# A nanobody against a BclA C-terminal domain-containing protein

A site that mixes hydrocarbon, hydroxyl groups and negative charge poses several problems at once. A binder must cover the nonpolar side chains while giving partners to any polar groups it takes out of water. The BclA C-terminal domain-containing protein from Flavonifractor presented such a surface, made of strands and loops, to a 122-residue nanobody (VHH).

Target sequence, possibly a single domain of the protein: MVVFPDVTDPTGQITQASPTVIALEPGYYLISYKVSAVFRQANYMQVTPSYNGTTHLETGIYFAVSTAGGSAAGSSFLILRAPAATTFTLTYSGSGDAVDGEINLTILKLRRAL

Starting nanobody: QVQLVESGGGLVQAGGSLRLSCAASGFTVTILAMAWFRRAPGKEREFVAAVNWRRGLTWYTDSVKGRFTISRDHAKNTVSLQMNSLRPEDTAVYYCAAFVTDRDQGRQEAYWGQGTRVTVSA

This is the structural model for those sequences.
């Protein structure tokens, strides 16, 4: 998933390495995201987070439409414990015919110590 | 397969300007964003600027903000980087990148150009 920054972290603990890659310093984070799309035909979208060196299906979302021209959205949030610096990415699969996709991603560093 | 061809690099004096261009071809994909990255001698590749393909939203690394302008041309599938007020620290190989989704498989992919050299002399 491609995201562009809006509100950034001046402390440098949450940074963006590319349009698809967020970099996190060690710590605890609340991560919330929403994805929406319009489909040209009946289809689905699976969005999968990756962090701490692996994929995490349990914090992902699935959504689908049963008709052409349908729209759907999904959202999720998670608490991420980064014991070492990690990247955070969202990848998707399943719909080659999705259009007008939108994503919102919010990341908040929590004050909790590791 | 997507091919990216950069052009417009060269030698320029500090304070000068260059315009880089990147043409994308060979598409069976939907472009989500295009971007410029650079690699200075002895450094790792770093992000410079990006444009969201559909909405035209732009994003710049702090060191180039106000000096560089990224723009897109939908008709030509071309992204450009206007570089003004160039400094010696802007010396690098500049790479074009396209962040896409495969229309057949619905997967995200990134494609990279071969790079174009920019040298800014004092």
């Amino acid at each position: 998933m491609v995201v562009f920054p809006d509100v950034t972290d001046p402390t440098g603990q949450i940074t963006q390495a590319s349009p698809t890659v967020i970099a996190l310093e060690p710590g605890y984070y609340l991560i919330s995201y929403k994805v929406s799309a319009v489909f040209r035909q009946a289809n689905y979208m699976q969005v999968t987070p990756s962090y701490n060196g692996t994929t995490h299906l349990e914090t992902g979302i699935y959504f689908a439409v049963s008709t052409a021209g349908g729209s759907a959205a999904g959202s999720s949030f998670l608490i991420l414990r980064a014991p070492a610096a990690t990247t955070f990415t969202l990848t998707y699969s399943g719909s080659g015919d999705a259009v007008d996709g939108e994503i919102n991603l919010t990341i908040l560093k929590l004050r909790r110590a590791l | 397969q997507v091919q990216l061809v950069e052009s417009g690099g060269g030698l320029v004096q500090a304070g000068g300007s260059l315009r880089l261009s990147c043409a994308a071809s060979g598409f069976t994909v939907t472009i989500l964003a295009m971007a410029w990255f650079r690699r200075a001698p002895g450094k790792e590749r770093e992000f410079v600027a990006a444009v969201n393909w559909r909405r035209g939203l732009t994003w710049y690394t702090d060191s180039v903000k106000g000096r560089f302008t990224i723009s897109r041309d939908h008709a030509k599938n071309t992204v450009s980087l206007q570089m003004n007020s160039l400094r010696p620290e802007d010396t690098a190989v500049y790479y074009c990148a396209a962040f896409v989704t495969d229309r057949d498989q619905g997967r995200q992919e990134a494609y990279w150009g071969q790079g174009t050299r920019v040298t800014v002399s004092a």

All structures and binding effects described here were computed, and only experiments could confirm them. Residues are numbered sequentially along each chain, not by an antibody scheme.

In the starting model, the nanobody's binding loops (CDR1, CDR2 and CDR3) and part of its framework met a site that included the target's nonpolar Val2, Phe4 and Pro19, aromatic Tyr92, and acidic Asp100 and Glu102. Each candidate was compared with the baseline, the best design up to that point.

## The nonpolar patch around target Phe4 and Pro19

The first candidate, Trp59→Thr in CDR2, came out far behind the start in the prediction. The tryptophan had spread across target Phe4, Pro5, Gln16, Ser18 and Pro19, whereas the threonine variant could not be placed reliably on the target. A small, branched side chain probably could not replace the broad face of the indole ring.

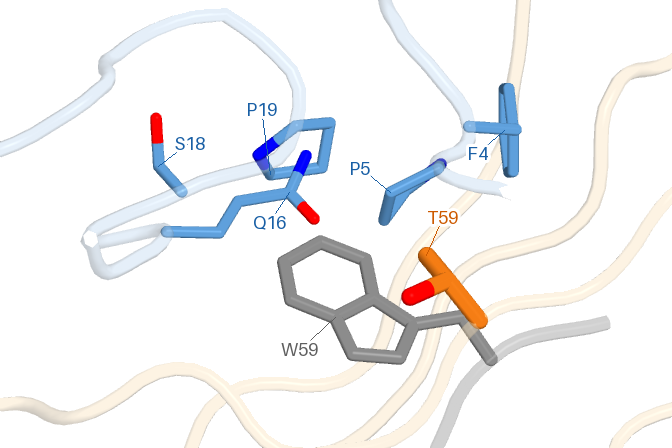
Binder Trp59→Thr beside target Phe4, Pro5, Gln16, Ser18 and Pro19, with the old side chain gray, the new one orange and target residues blue. Dashes in these pictures mark polar contacts in a single prediction; the text follows the consensus of the predictions, so the two can differ.

With Ala33→Trp + Phe99→Met, predicted binding was much weaker. Ala33 in CDR1 had rested against target Val2 and Phe4, and Phe99 in CDR3 against target Val2, Pro19 and Thr20. No convincing complex emerged. Crowding by tryptophan or loss of the flat phenyl ring could each have been responsible.

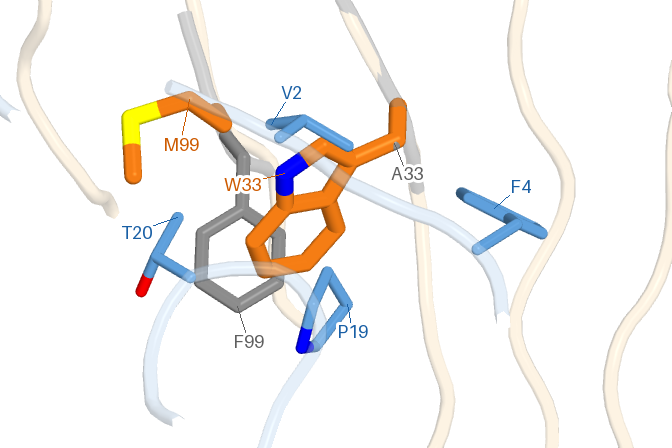
Ala33→Trp + Phe99→Met laid onto the baseline pose, with target Val2, Phe4, Pro19 and Thr20.

## CDR2 and its neighbors across the interface

Arg55→Glu was computed to be highly unfavorable. The arginine had formed a salt bridge with target Glu102, and the variant had no dependable binding orientation. Setting one carboxylate opposite another plausibly turned attraction into repulsion.

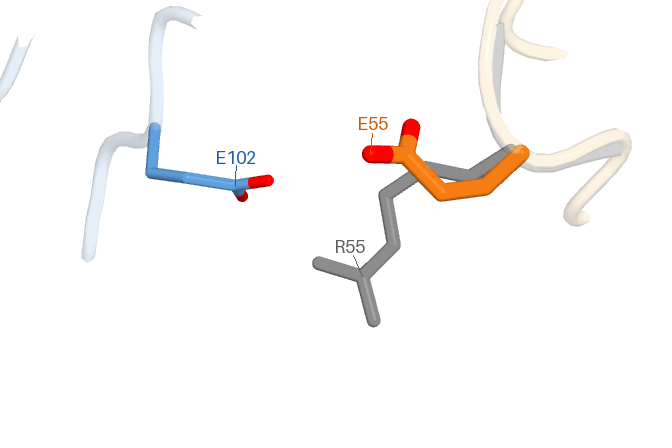
Arg55→Glu superimposed on the baseline pose, beside target Glu102.

The candidate Thr58→Ser + Phe99→Leu scored far below the baseline. Binder Thr58 had only grazed target Phe4, while Phe99 had covered target Val2, Pro19 and Thr20. The variant's placement was uncertain. Loss of the aromatic ring seemed the likelier cause, although neither mutation was tested alone.

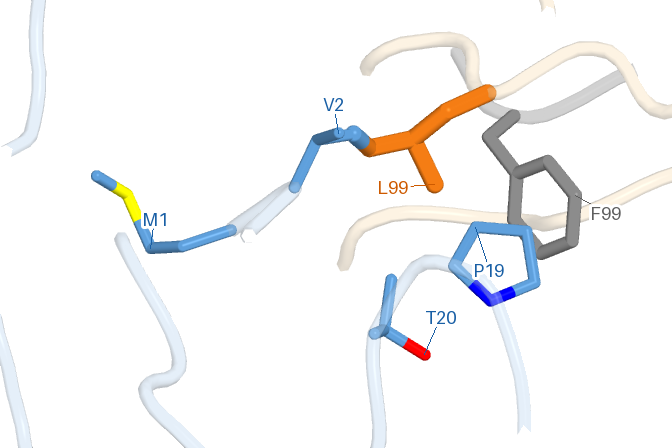
Phe99→Leu among target Met1, Val2, Pro19 and Thr20.

By the model, Val51→Thr + Asp102→Pro was much less likely to bind. Binder Val51 had scarcely reached target Phe4, and binder Asp102 had no consistent partner on the target, so direct contacts did not explain why the complex became ill defined. Added polarity at position 51 or proline's backbone restriction might have altered a loop.

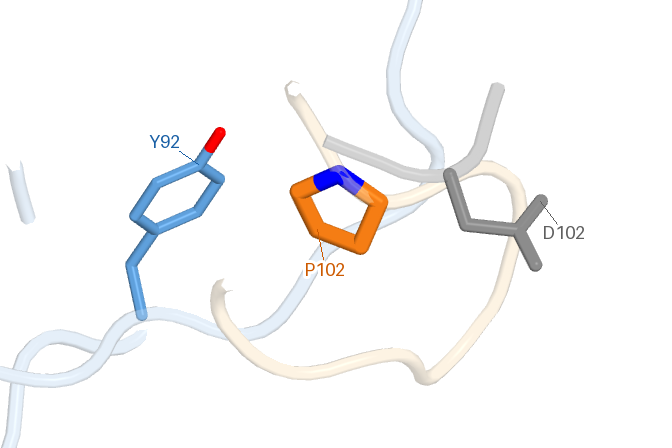
Binder Asp102→Pro, shown with target Tyr92.

Ala33→Ile + Asn52→Tyr fell far behind in the prediction. Both original residues had lain against target Phe4, with Ala33 also meeting target Val2, and the variant gave no trustworthy arrangement. Both mutations added bulk, which suggested limited room around the target's phenyl ring.

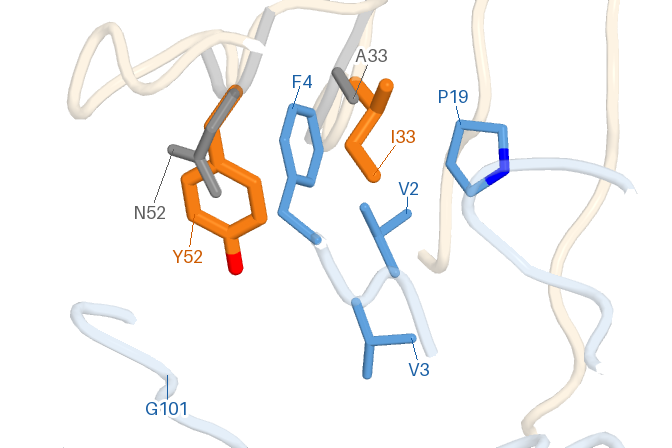
Ala33→Ile + Asn52→Tyr laid onto the baseline pose, with target Val2, Val3, Phe4, Pro19 and Gly101.

For Arg55→Asn, predicted binding was far weaker. Short, neutral asparagine could not reproduce the salt bridge to target Glu102, and the model found no secure placement. Repulsion was therefore unlikely to be the whole explanation for the glutamate result: arginine's charge or reach appeared to matter in itself.

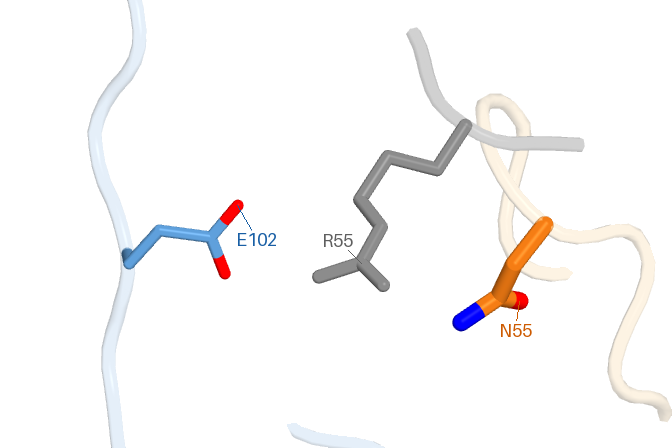
Arg55→Asn opposite target Glu102.

Val51→Ile + Arg55→Leu scored far below the baseline, which was still the starting design. The pair altered a marginal contact with target Phe4 and removed a charged partner of target Glu102, leaving no credible complex. The result agreed with the other Arg55 replacements, though Ile51 may have contributed.

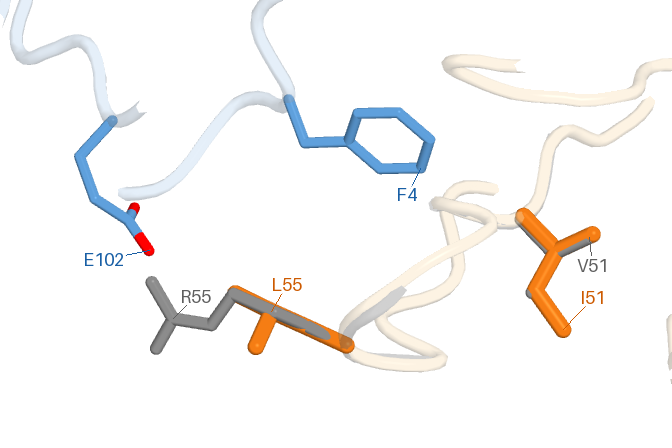
Val51→Ile + Arg55→Leu superimposed on the baseline pose, with target Phe4 and Glu102.

## The rim and the surface around target Val2

Asp102→Lys in the binder's CDR3 was computed to be unfavorable. Neither side chain held a steady contact with the target, so the contacts offered no explanation. Reversing the charge may have affected the loop's shape or longer-range electrostatics.

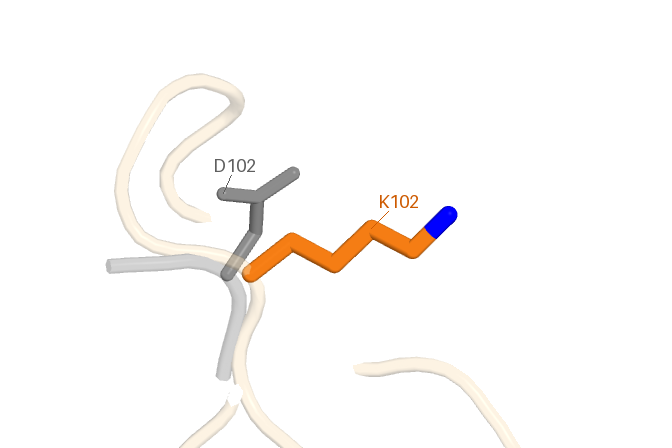
Binder Asp102→Lys, with no target residue near enough to be drawn.

Leu32→Thr + Leu57→Tyr made binding much less likely in the model. Binder Leu32 had leaned on target Val2, and Leu57 had brushed target Phe4. The variant lacked a well-defined orientation. A poorer hydrophobic match at position 32 or excess bulk at 57 could have accounted for this.

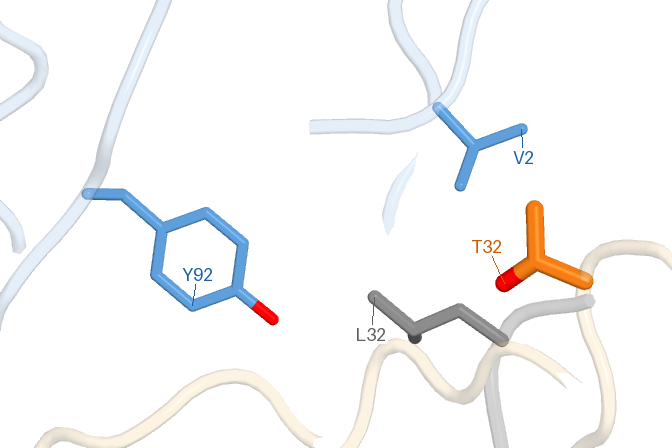
Leu32→Thr near target Val2 and Tyr92.

Phe99→Tyr came out ahead in the prediction and became the baseline. Tyrosine preserved the ring's contacts with target Val2, Pro19 and Thr20. Nearby, binder Thr101 lost its hydrogen bond to target Tyr92 and gained contact with target Asp97, while binder Arg103 came close to the like-charged target Arg40. These shifts did not readily explain the gain. The added hydroxyl may have suited the polar border of the patch, but no hydrogen bond from it to the target was identified.

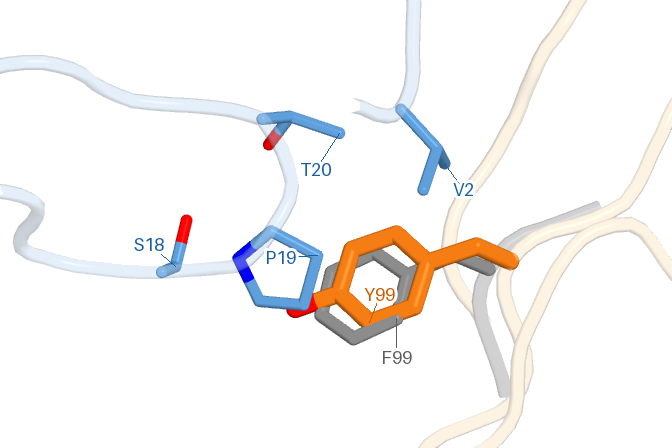
Phe99→Tyr with target Val2, Ser18, Pro19 and Thr20.

On the Tyr99 baseline, Ala33→Val greatly weakened predicted binding. Alanine had sat against target Phe4, and with valine the nanobody could no longer be positioned with confidence. This candidate isolated position 33, where even two extra methyl groups seemed too much. A tight space would also fit the earlier results with tryptophan and isoleucine.

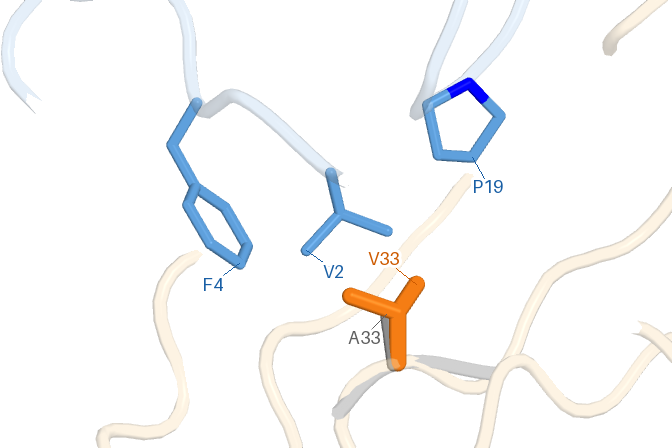
Ala33→Val beside target Val2, Phe4 and Pro19.

Leu57→Ile scored about level with the baseline and was not carried forward. Either isomer made only glancing contact with target Phe4, so the position of the branch apparently mattered little. Binder Arg103 no longer lay near target Arg40, with no evident net benefit.

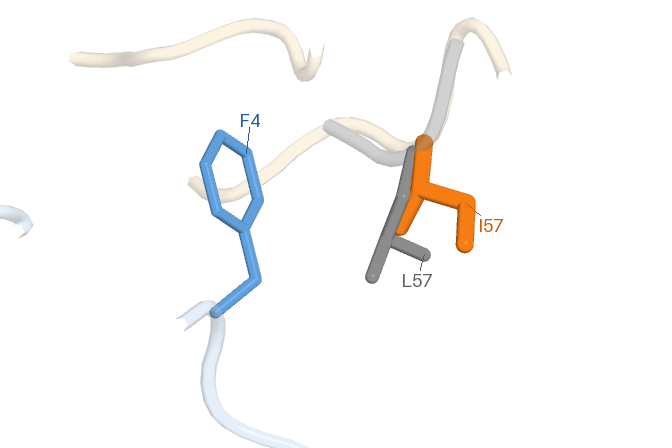
Leu57→Ile next to target Phe4.

With Leu32→Ile + Ala110→Glu, predicted binding was stronger, and both mutations joined Tyr99 in the baseline. Ile32 kept the contact with target Val2, and Glu110 just reached target Thr20, whereas alanine had made no steady contact.

Elsewhere, binder Ala33 regained target Val2, framework Phe37 met target Pro19, and binder Thr101 recovered its hydrogen bond to target Tyr92. In exchange, Thr101 left target Asp97 and binder Gln108 stopped packing against target Met1. The pattern suggested a small resettling of the interface, for which neither mutation could be credited alone.

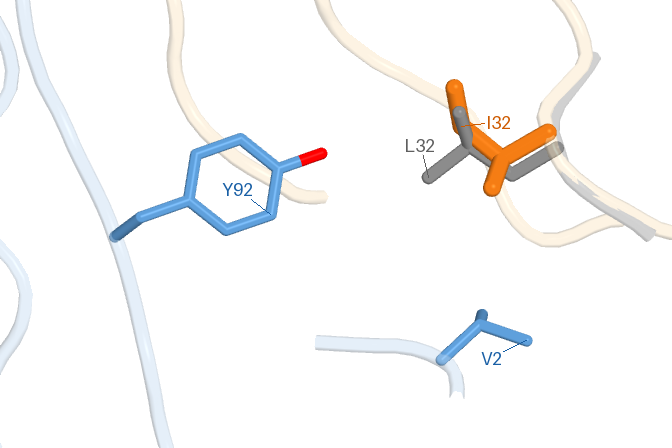
Leu32→Ile with target Val2 and Tyr92.

## Facing target Ser18, Pro19 and Thr20

Tyr99→Asn + Thr101→Ser was computed to be strongly unfavorable. The nanobody adopted a different orientation, in which Asn99 still touched target Val2 and Pro19 but not Thr20. Ser101 retained neither threonine's packing against target Tyr92 nor its hydrogen bond, despite also carrying a hydroxyl. The ring, the threonine methyl group or both may have helped hold CDR3 in place.

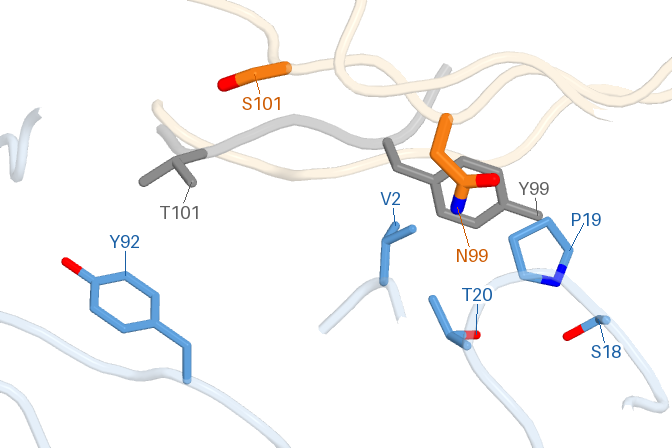
Tyr99→Asn + Thr101→Ser with target Val2, Ser18, Pro19, Thr20 and Tyr92.

The prediction put Ala35→Arg + Glu110→Arg far behind the baseline. Binder Ala35 and Glu110 had made only light contact with target Pro19 and Thr20, respectively, and the variant yielded no reliable complex. Two long cations may have been hard to accommodate beside this uncharged stretch, but their separate effects remained unknown.

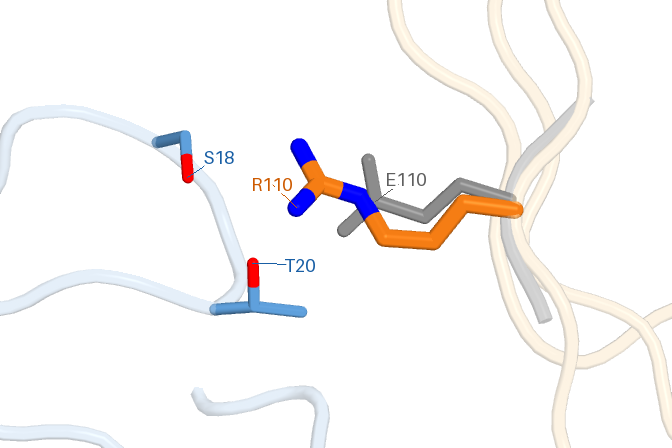
Glu110→Arg laid onto the baseline pose, near target Ser18 and Thr20.

Trp59→Phe + Tyr99→Phe scored below the baseline. Binder Phe59 kept contact with target Phe4, Pro5, Gln16 and Pro19 but lost Ser18, which framework Phe47 picked up. Phe99 had the same partners as tyrosine, and binder Gln108 lost its packing against target Thr91. Retaining aromatic rings probably limited the damage. Since tyrosine had already outscored phenylalanine at position 99, the decline could not be pinned on the smaller ring at 59.

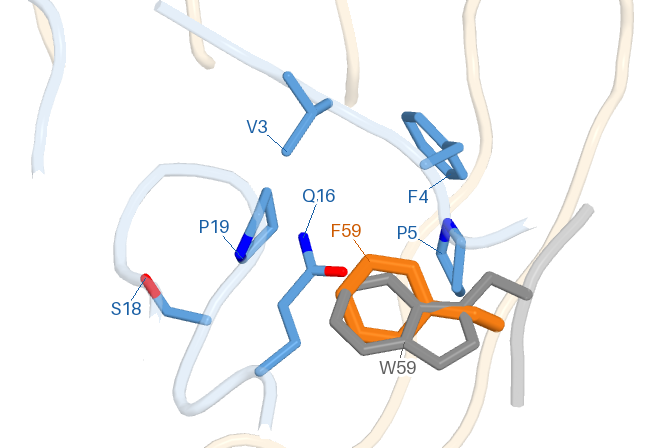
Trp59→Phe with target Val3, Phe4, Pro5, Gln16, Ser18 and Pro19.

## The interface as a whole

The best design carried Leu32→Ile + Phe99→Tyr + Ala110→Glu. It came out far ahead of the start in the prediction, with a confidently modelled interface.

Final nanobody: QVQLVESGGGLVQAGGSLRLSCAASGFTVTIIAMAWFRRAPGKEREFVAAVNWRRGLTWYTDSVKGRFTISRDHAKNTVSLQMNSLRPEDTAVYYCAAYVTDRDQGRQEEYWGQGTRVTVSA

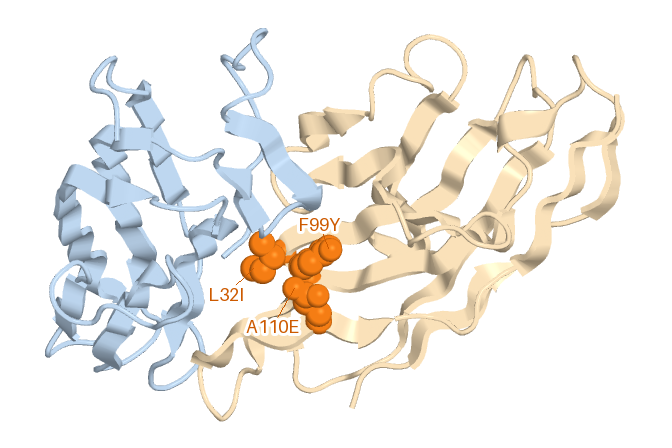
The final complex, with the target pale blue, the binder pale orange and side chains that differ from the start as orange spheres.

The predictions favored a binder with broad aromatic side chains over the nonpolar patch: tryptophan at position 59 across target Phe4, Pro5 and Pro19, and tyrosine at 99 against target Val2, Pro19 and Thr20. Alongside these they favored a residue as small as alanine at 33 and an aliphatic side chain at 32, where isoleucine did best in combination with glutamate at 110. Framework Phe37 and Phe47, never varied, added cover over target Pro19, while binder Ala50, Asn52 and Leu57 bordered target Phe4.

On the acidic side, the model preferred arginine at binder position 55, paired with target Glu102. Its neighbor Arg54, also never varied, formed salt bridges to target Asp100 and Glu102. In CDR3, Thr101 hydrogen-bonded to target Tyr92, and backbone hydrogen bonds joined binder Gln105 and Gly106 to target Gly94, and binder Gln108 to target Tyr92.

By these predictions, the clearest things to avoid were extra bulk at binder position 33, an acidic or neutral replacement at 55, a small side chain at 59 and, less severely, lysine at 102. Nonaromatic residues at 99 and arginines at 35 and 110 also fared badly, although that evidence came only from paired mutations.